The target is cystatin-B from Anguilla: MGHIVGYHCPFTCDPKHCAVSKFSLIIMPLCGGTGAPQDATPEVQKICDEIKSQSEEDAGKKFDDFKAKSFASQVVAGTNYFIKVHVGGDDYVHLCVHRPLPCANQPLKLLRQETGKLHHEPIGYF

The starting binder is a nanobody, numbered sequentially along its chain: EVQLVESGGGQVETGGSLRLSCQASGSISNFLQMAWFRQRPGKEREFVATIAIRDDTTTYGSSVKGRFTISRDNAKSTVYLQMNSLKPEDTAVYYCYAEQGALESWGQGTQVTVSS

The two are predicted to dock like this:
Amino acid sequence: MGHIVGYHCPFTCDPKHCAVSKFSLIIMPLCGGTGAPQDATPEVQKICDEIKSQSEEDAGKKFDDFKAKSFASQVVAGTNYFIKVHVGGDDYVHLCVHRPLPCANQPLKLLRQETGKLHHEPIGYF
Amino acid sequence: EVQLVESGGGQVETGGSLRLSCQASGSISNFLQMAWFRQRPGKEREFVATIAIRDDTTTYGSSVKGRFTISRDNAKSTVYLQMNSLKPEDTAVYYCYAEQGALESWGQGTQVTVSS
Repeated sequence: MGHIVGYHCPFTCDPKHCAVSKFSLIIMPLCGGTGAPQDATPEVQKICDEIKSQSEEDAGKKFDDFKAKSFASQVVAGTNYFIKVHVGGDDYVHLCVHRPLPCANQPLKLLRQETGKLHHEPIGYF
Repeated sequence: EVQLVESGGGQVETGGSLRLSCQASGSISNFLQMAWFRQRPGKEREFVATIAIRDDTTTYGSSVKGRFTISRDNAKSTVYLQMNSLKPEDTAVYYCYAEQGALESWGQGTQVTVSS
């Protein structure tokens, strides 16, 4: 069977060691400013509620359900949140949402979205 | 709920130094970042410095870069702001900020006054 190399790692906590083998990708170390995936919290749901309209506009459809299930985060100038969201049935979306630092008075920004995800697909960085 | 308490503010002459502290009510080991903001008289609150807790990556506002240093001590659940070469325009209330997951917390602020 043709194999996709596990994936490309542009990041590690130590850039000199980012070039890991595809076998090491399963135990991949977190890069600077990144955290392990966690179950969603009420605060993450609040982010989802605020970004919902951008998600629907990008997806070209309305979501009757928009329930955060899990998330990961990446510290940048602000924070990138990667959120797994249940949108009904066995249908999920993965969001990449940028939250600027508070003083910027800037709204949340949907950077990227992957639709058509399934319940068993874990949230990750994309 | 995380409580943040700032200390170390006060009055100092131009060119002087101060070190601010921000102590969290619990362990900071699982925080994403902690930061300092300030509000100068008649201005909106502005970013000063942030430190990512996992790897100590720091970012500074342009007006303070090279003069201020943010650091942390996990054992004391504390983040510091070392302020050197202070100028009158650094006069402000300095606020500690923390992000834990998506939860944001703020301290009550500490006054720094830089006199000519």

All structures and outcomes here come from computation, so they are plausible predictions that have not been tested by measurement.

## Mutant 1: position 32

The first swap is leucine 32 to aspartate, in the binder's CDR1, where leucine rests against the target's Ser73 and Tyr81. Predicted affinity rises, and this becomes the best design so far. Asp32 hydrogen-bonds to Ser73, as the binder's Arg54 now does too. The serine's hydroxyl probably prefers polar partners to a hydrocarbon.

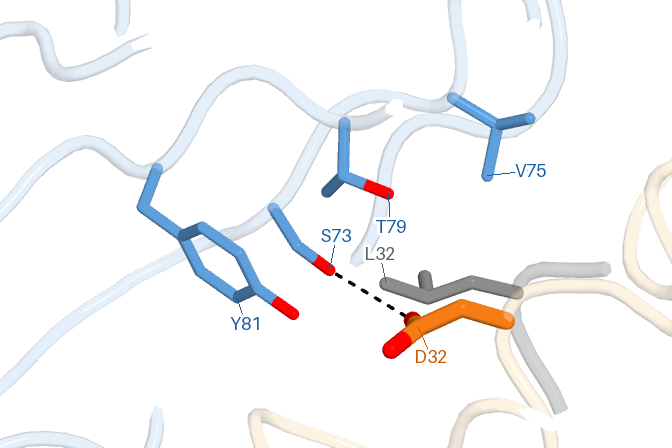
Leucine 32 (gray) to aspartate (orange), with the target's Ser73 and Tyr81 in blue. The close-ups each come from a single predicted structure, whose polar contacts are dashed; the description keeps to bonds found in a majority of the models.

## Mutant 2: positions 50 and 54

Two CDR2 swaps come together: threonine 50 to alanine and arginine 54 to glycine. Thr50 only grazes the target's Ala77 and Leu101, whereas Arg54 lies along its Gly33–Gly35 loop, hydrogen-bonding to the backbone and to Ser73. The mutant ranks far worse. Neither new residue keeps a steady contact, and the binder's Phe37 leaves the target's Cys103. Losing arginine's bonds is the likelier cause, though the swaps are not separated.

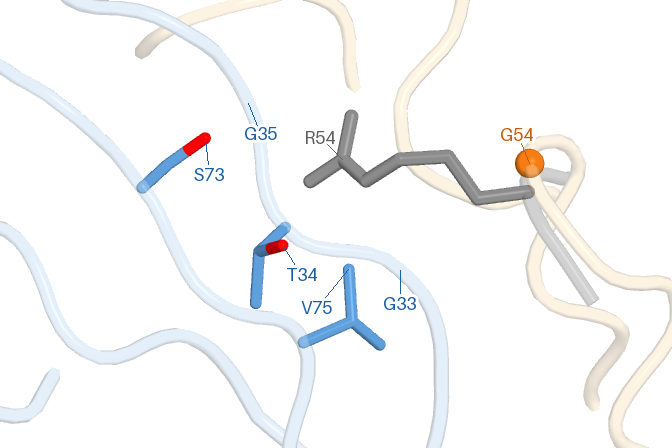
Arginine 54 to glycine, beside the target's Gly33, Thr34, Gly35 and Ser73.

## Mutant 3: position 101

In CDR3, glycine 101 to threonine replaces a residue that just brushes the target's Phe71 and Tyr81. The swap is predicted to destabilize the complex. Thr101 meets Phe71, but neighboring Ala102 loses the target's Val44, suggesting that the branched side chain shifts the loop.

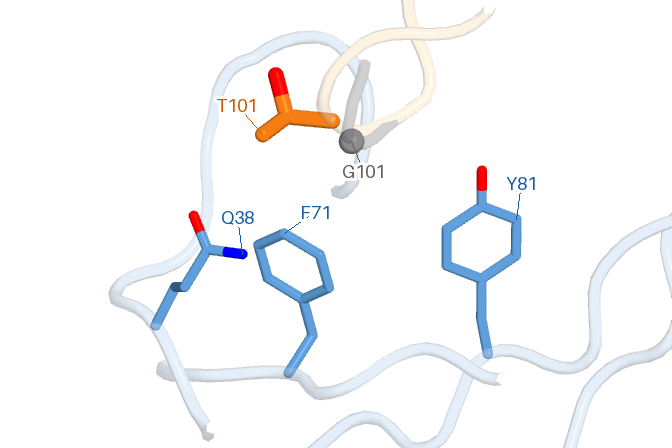
Glycine 101 to threonine, near the target's Phe71 and Tyr81.

## Mutant 4: position 104

Glutamate 104 to glutamine neutralizes a CDR3 residue that leans on the target's Arg99 and forms a salt bridge with it. Predicted affinity holds about level, and the swap is not kept. Gln104 preserves the contact without the bridge, so the charge seems to add little here.

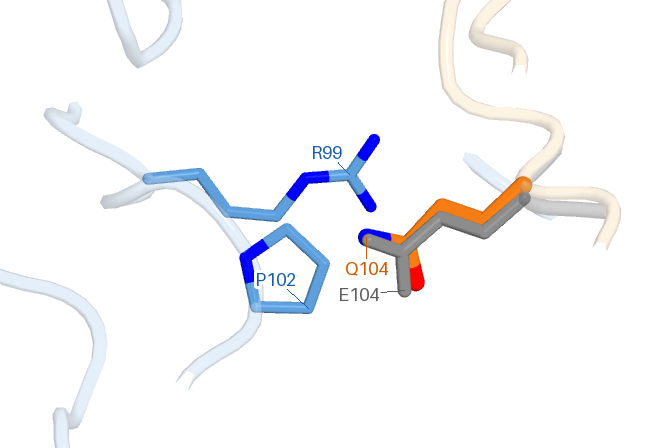
Glutamate 104 to glutamine, beside the target's Arg99.

## Mutant 5: positions 32 and 55

Aspartate 32 to lysine is paired with aspartate 55 to glycine in CDR2. These aspartates hydrogen-bond to the target's Ser73 and Gly33 backbone, respectively. Predicted affinity falls sharply, and no reliable binding arrangement emerges. The charge reversal, the deleted side chain or both could be responsible.

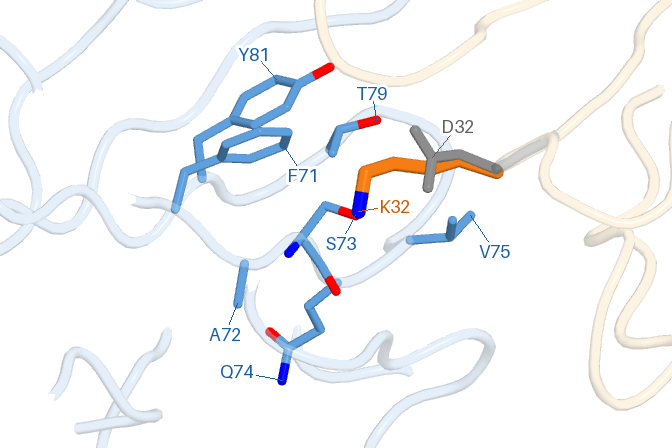
Aspartate 32 to lysine, overlaid on the earlier pose near the target's Ser73 and Tyr81.

## Mutant 6: positions 101 and 102

This mutant combines glycine 101 to serine with alanine 102 to valine. Gly101 makes little contact, while Ala102 nestles against the target's Glu43, Val44 and Tyr81 and bonds through its backbone to Arg99. It ranks worse. Ser101 hydrogen-bonds to the target's Gln38, and Val102 trades Val44 for Ile47. The added bulk may seat the loop less well.

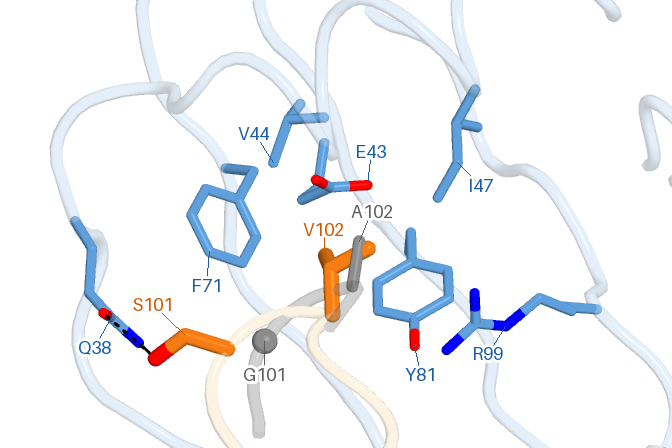
Glycine 101 to serine and alanine 102 to valine, with the target's Gln38, Val44, Ile47 and Tyr81.

## Mutant 7: position 97

Tyrosine 97 to valine shrinks a CDR3 side chain that lies against the target's Pro102. The swap is predicted to destabilize the complex severely, leaving its geometry uncertain. Aromatic rings stack well on proline, and valine probably cannot supply that broad, flat surface.

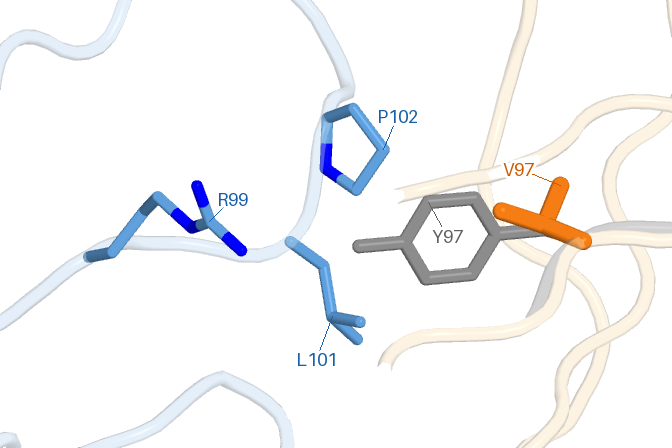
Tyrosine 97 to valine, overlaid on the earlier pose beside the target's Pro102.

## Mutant 8: positions 33 and 103

Next come glutamine 33 to arginine in CDR1 and leucine 103 to glutamine in CDR3. Gln33 touches the target's Val75 and hydrogen-bonds to Thr79 and the Gly78 backbone, while Leu103 touches its Glu43. The pair is predicted to stabilize the complex, and both swaps join the best design so far.

Arg33 keeps both bonds and trades Val75 for the target's Leu101, which the binder's Phe37 gives up. Gln103 stays on Glu43. Arginine's reach or a more polar neighbor for the glutamate could explain the gain.

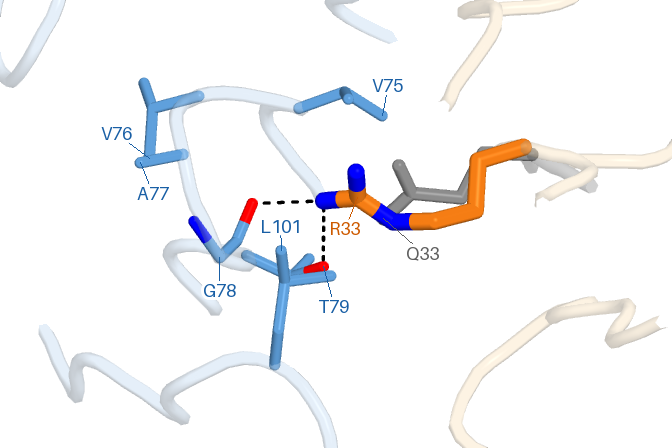
Glutamine 33 to arginine, among the target's Val75, Gly78, Thr79 and Leu101.

## Mutant 9: positions 33 and 55

Arginine 33 to tyrosine accompanies aspartate 55 to asparagine. Arg33 bonds to the target's Gly78 and Thr79 and touches Leu101, and Asp55 now rests on its Gly32. Predicted affinity falls. Tyr33 contacts Val75 and Leu101 but makes neither hydrogen bond, while Asn55 stays on Gly32. Despite small contact gains in CDR3, the lost bonds may be costly, as may the lost charge at 55.

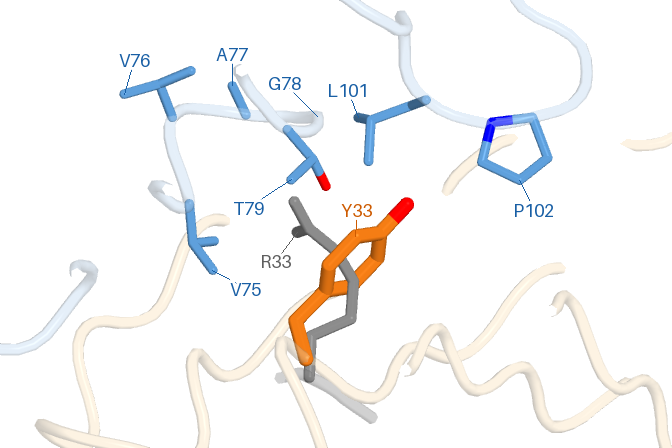
Arginine 33 to tyrosine, with the target's Val75, Gly78, Thr79 and Leu101.

## Mutant 10: position 103

Glutamine 103 to alanine trims a side chain touching the target's Glu43. The mutant ranks about the same, and glutamine stays. Alanine still reaches Glu43, so the amide appears dispensable.

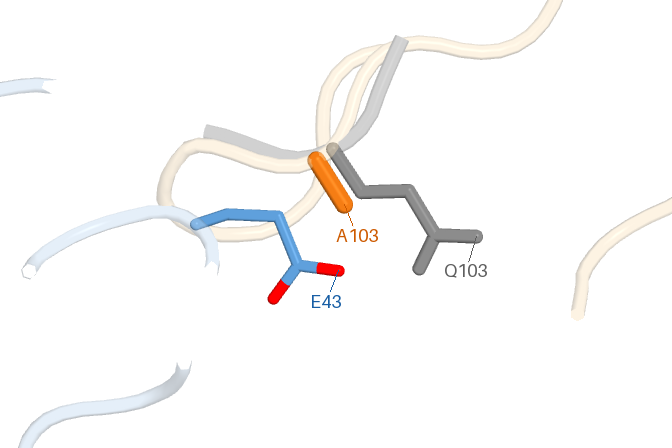
Glutamine 103 to alanine, beside the target's Glu43.

## Mutant 11: position 102

Alanine 102 to lysine puts a long, charged chain where a methyl group meets the target's Glu43, Val44 and Tyr81. Predicted affinity falls steeply, with no dependable docking position. Although Glu43 offers an opposite charge, the niche is probably too tight, and the target's positive Arg99 is close by.

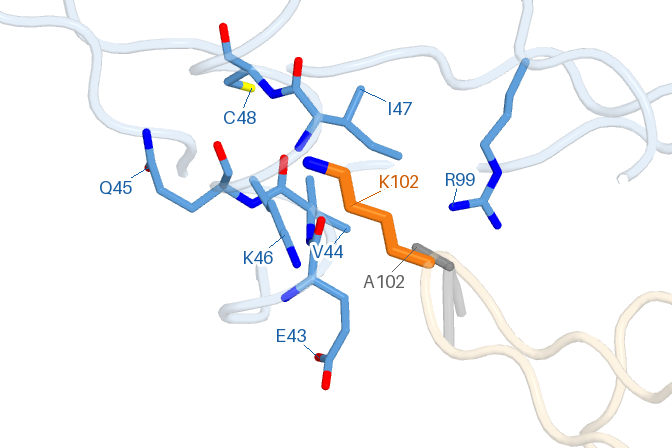
Alanine 102 to lysine, overlaid on the earlier pose near the target's Glu43, Val44 and Arg99.

## Mutant 12: positions 33 and 54

The swaps are arginine 33 to phenylalanine and arginine 54 to proline. These arginines bond to the target's Gly78 and Thr79, and to its Gly33 and Thr34, respectively. The mutant ranks far worse and cannot be placed with confidence. Neither new side chain can donate a hydrogen bond, and proline may also distort CDR2.

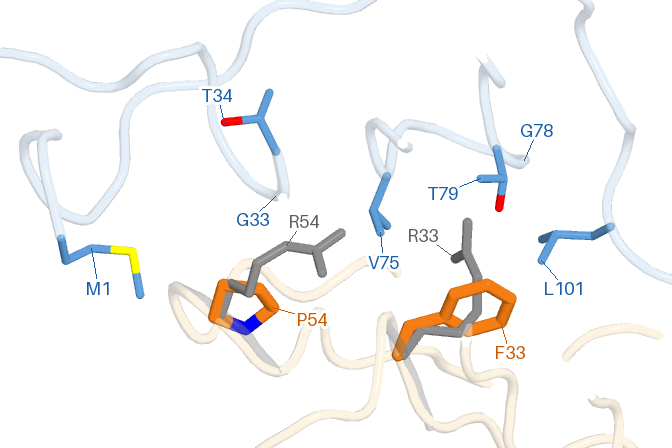
Arginine 33 to phenylalanine and arginine 54 to proline, overlaid on the earlier pose near the target's Gly33, Thr34, Gly78 and Thr79.

## Mutant 13: position 97

Tyrosine 97 to arginine exchanges the ring on the target's Pro102 for a flexible, charged chain. This is predicted to destabilize the complex greatly, and no trustworthy pose results. Given the valine result too, neither hydrophobicity nor length alone seems to replace the ring.

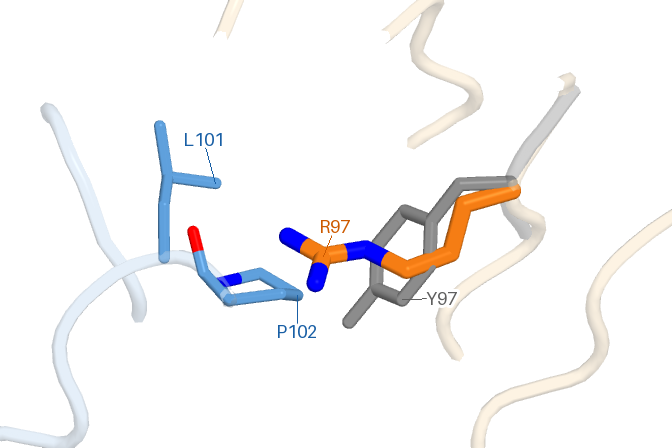
Tyrosine 97 to arginine, overlaid on the earlier pose beside the target's Leu101 and Pro102.

## Mutant 14: positions 54 and 97

Arginine 54 to asparagine and tyrosine 97 to lysine alter the contacts with the target's Gly33–Gly35 loop and Pro102, respectively. Predicted affinity falls a long way, and the binding mode is unresolved. Losing tyrosine could suffice, judging by its earlier replacements, but asparagine may contribute.

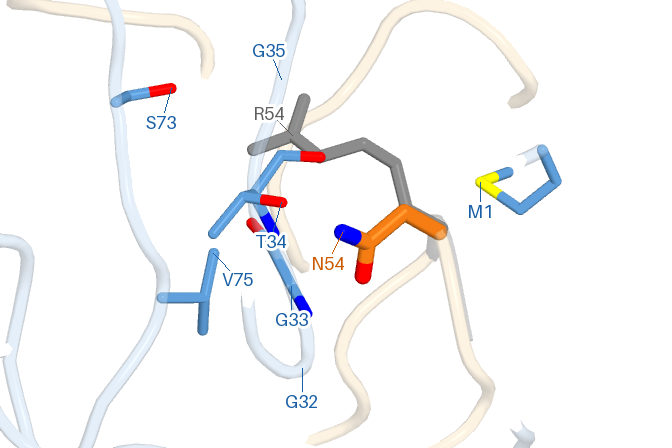
Arginine 54 to asparagine, overlaid on the earlier pose along the target's Gly33, Thr34 and Gly35.

## Mutant 15: positions 33 and 102

Arginine 33 to glutamine restores the starting residue, while alanine 102 to glycine removes a methyl group. Arg33 contacts the target's Gly78, Thr79 and Leu101, and Ala102 sits against its Glu43, Val44 and Tyr81. The combination ranks worse. Gln33 keeps the hydrogen bonds but returns from Leu101 to Val75. Gly102 retains only backbone bonds, to Tyr81 and Arg99, and Gly101 gains one to the target's Thr41. Lost packing at either swapped position could explain the decline.

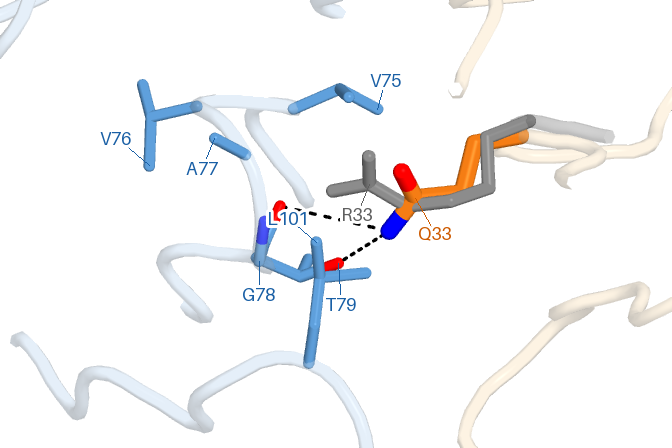
Arginine 33 to glutamine, with the target's Val75, Gly78, Thr79 and Leu101.

## Mutant 16: positions 54 and 101

Here arginine 54 to asparagine is joined by glycine 101 to tryptophan. Arg54 grips the target's Gly33–Gly35 loop, and Gly101 skims its Phe71. Predicted affinity falls. Asn54 touches only Gly33, apparently too short for the backbone bonds. Trp101 bonds to the target's Gln38 and lies on Phe71, and the binder's Phe37 regains Leu101. A pose survives with Asn54, which points toward Lys97 as the greater problem in mutant 14.

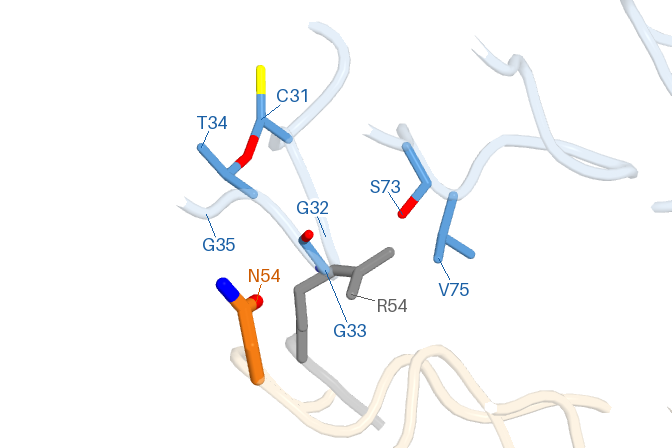
Arginine 54 to asparagine, beside the target's Gly33, Thr34 and Gly35.

## Mutant 17: position 104

Glutamate 104 to glutamine returns, now in a design where Glu104 touches the target's Arg99 without a salt bridge. The mutant ranks better, and the swap is kept. Gln104 holds that contact, Arg33 adds a bond to the target's Val76 backbone, and Ala102 reaches its Ile47, although the binder's Glu99 loses its own salt bridge to Arg99. Small adjustments across the interface may explain why this differs from mutant 4, but the contacts do not settle it.

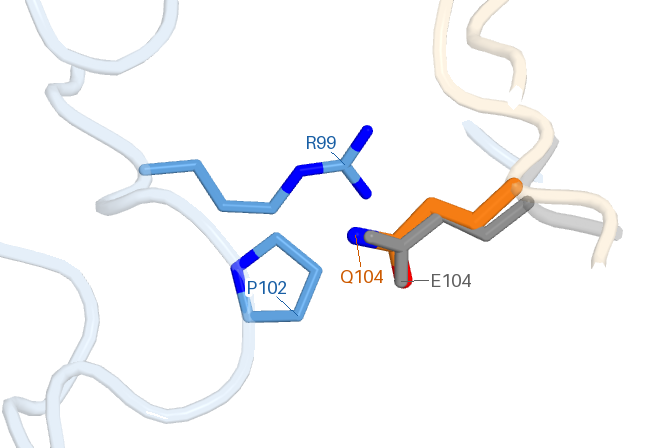
Glutamate 104 to glutamine, near the target's Arg99 and Pro102.

## What the predictions favor

The best design overall is mutant 17, which carries Asp32, Arg33, Gln103 and Gln104 and ranks far better than the start, with a confidently modelled interface: EVQLVESGGGQVETGGSLRLSCQASGSISNFDRMAWFRQRPGKEREFVATIAIRDDTTTYGSSVKGRFTISRDNAKSTVYLQMNSLKPEDTAVYYCYAEQGAQQSWGQGTQVTVSS

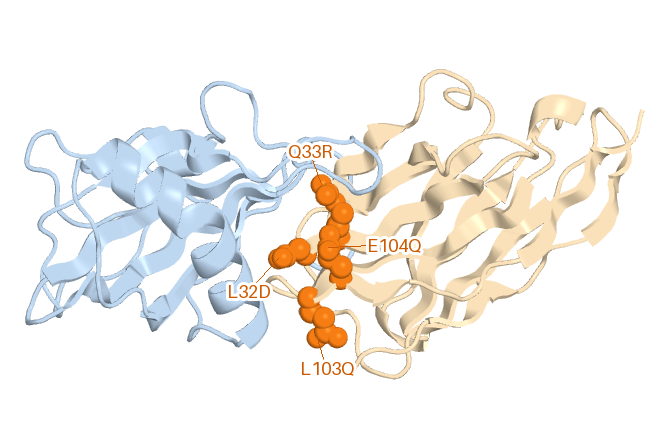
The final complex, with the target pale blue, the binder pale orange and side chains that differ from the start as orange spheres.

The predictions favor tyrosine at binder position 97, stacked on the target's Pro102 alongside the framework's Phe37 and Trp106. They favor long hydrogen-bond donors for the target's exposed loop backbones, with Arg33 at Val76 and Gly78 and Arg54 at Gly33 and Thr34, though both were only changed in pairs. The target's Ser73 suits a short polar partner such as Asp32, and its Thr79 is met by the binder's Glu99, which was never varied.

Near the target's helix and Tyr81, the predictions favor small residues, Gly101 and Ala102. Position 103 is tolerant, and 104 needs no negative charge despite facing the target's Arg99. The changes to avoid are removing the ring at 97, stripping the hydrogen-bonding side chains from 33 and 54, and adding bulk at 101 or 102, even when that bulk makes new contacts.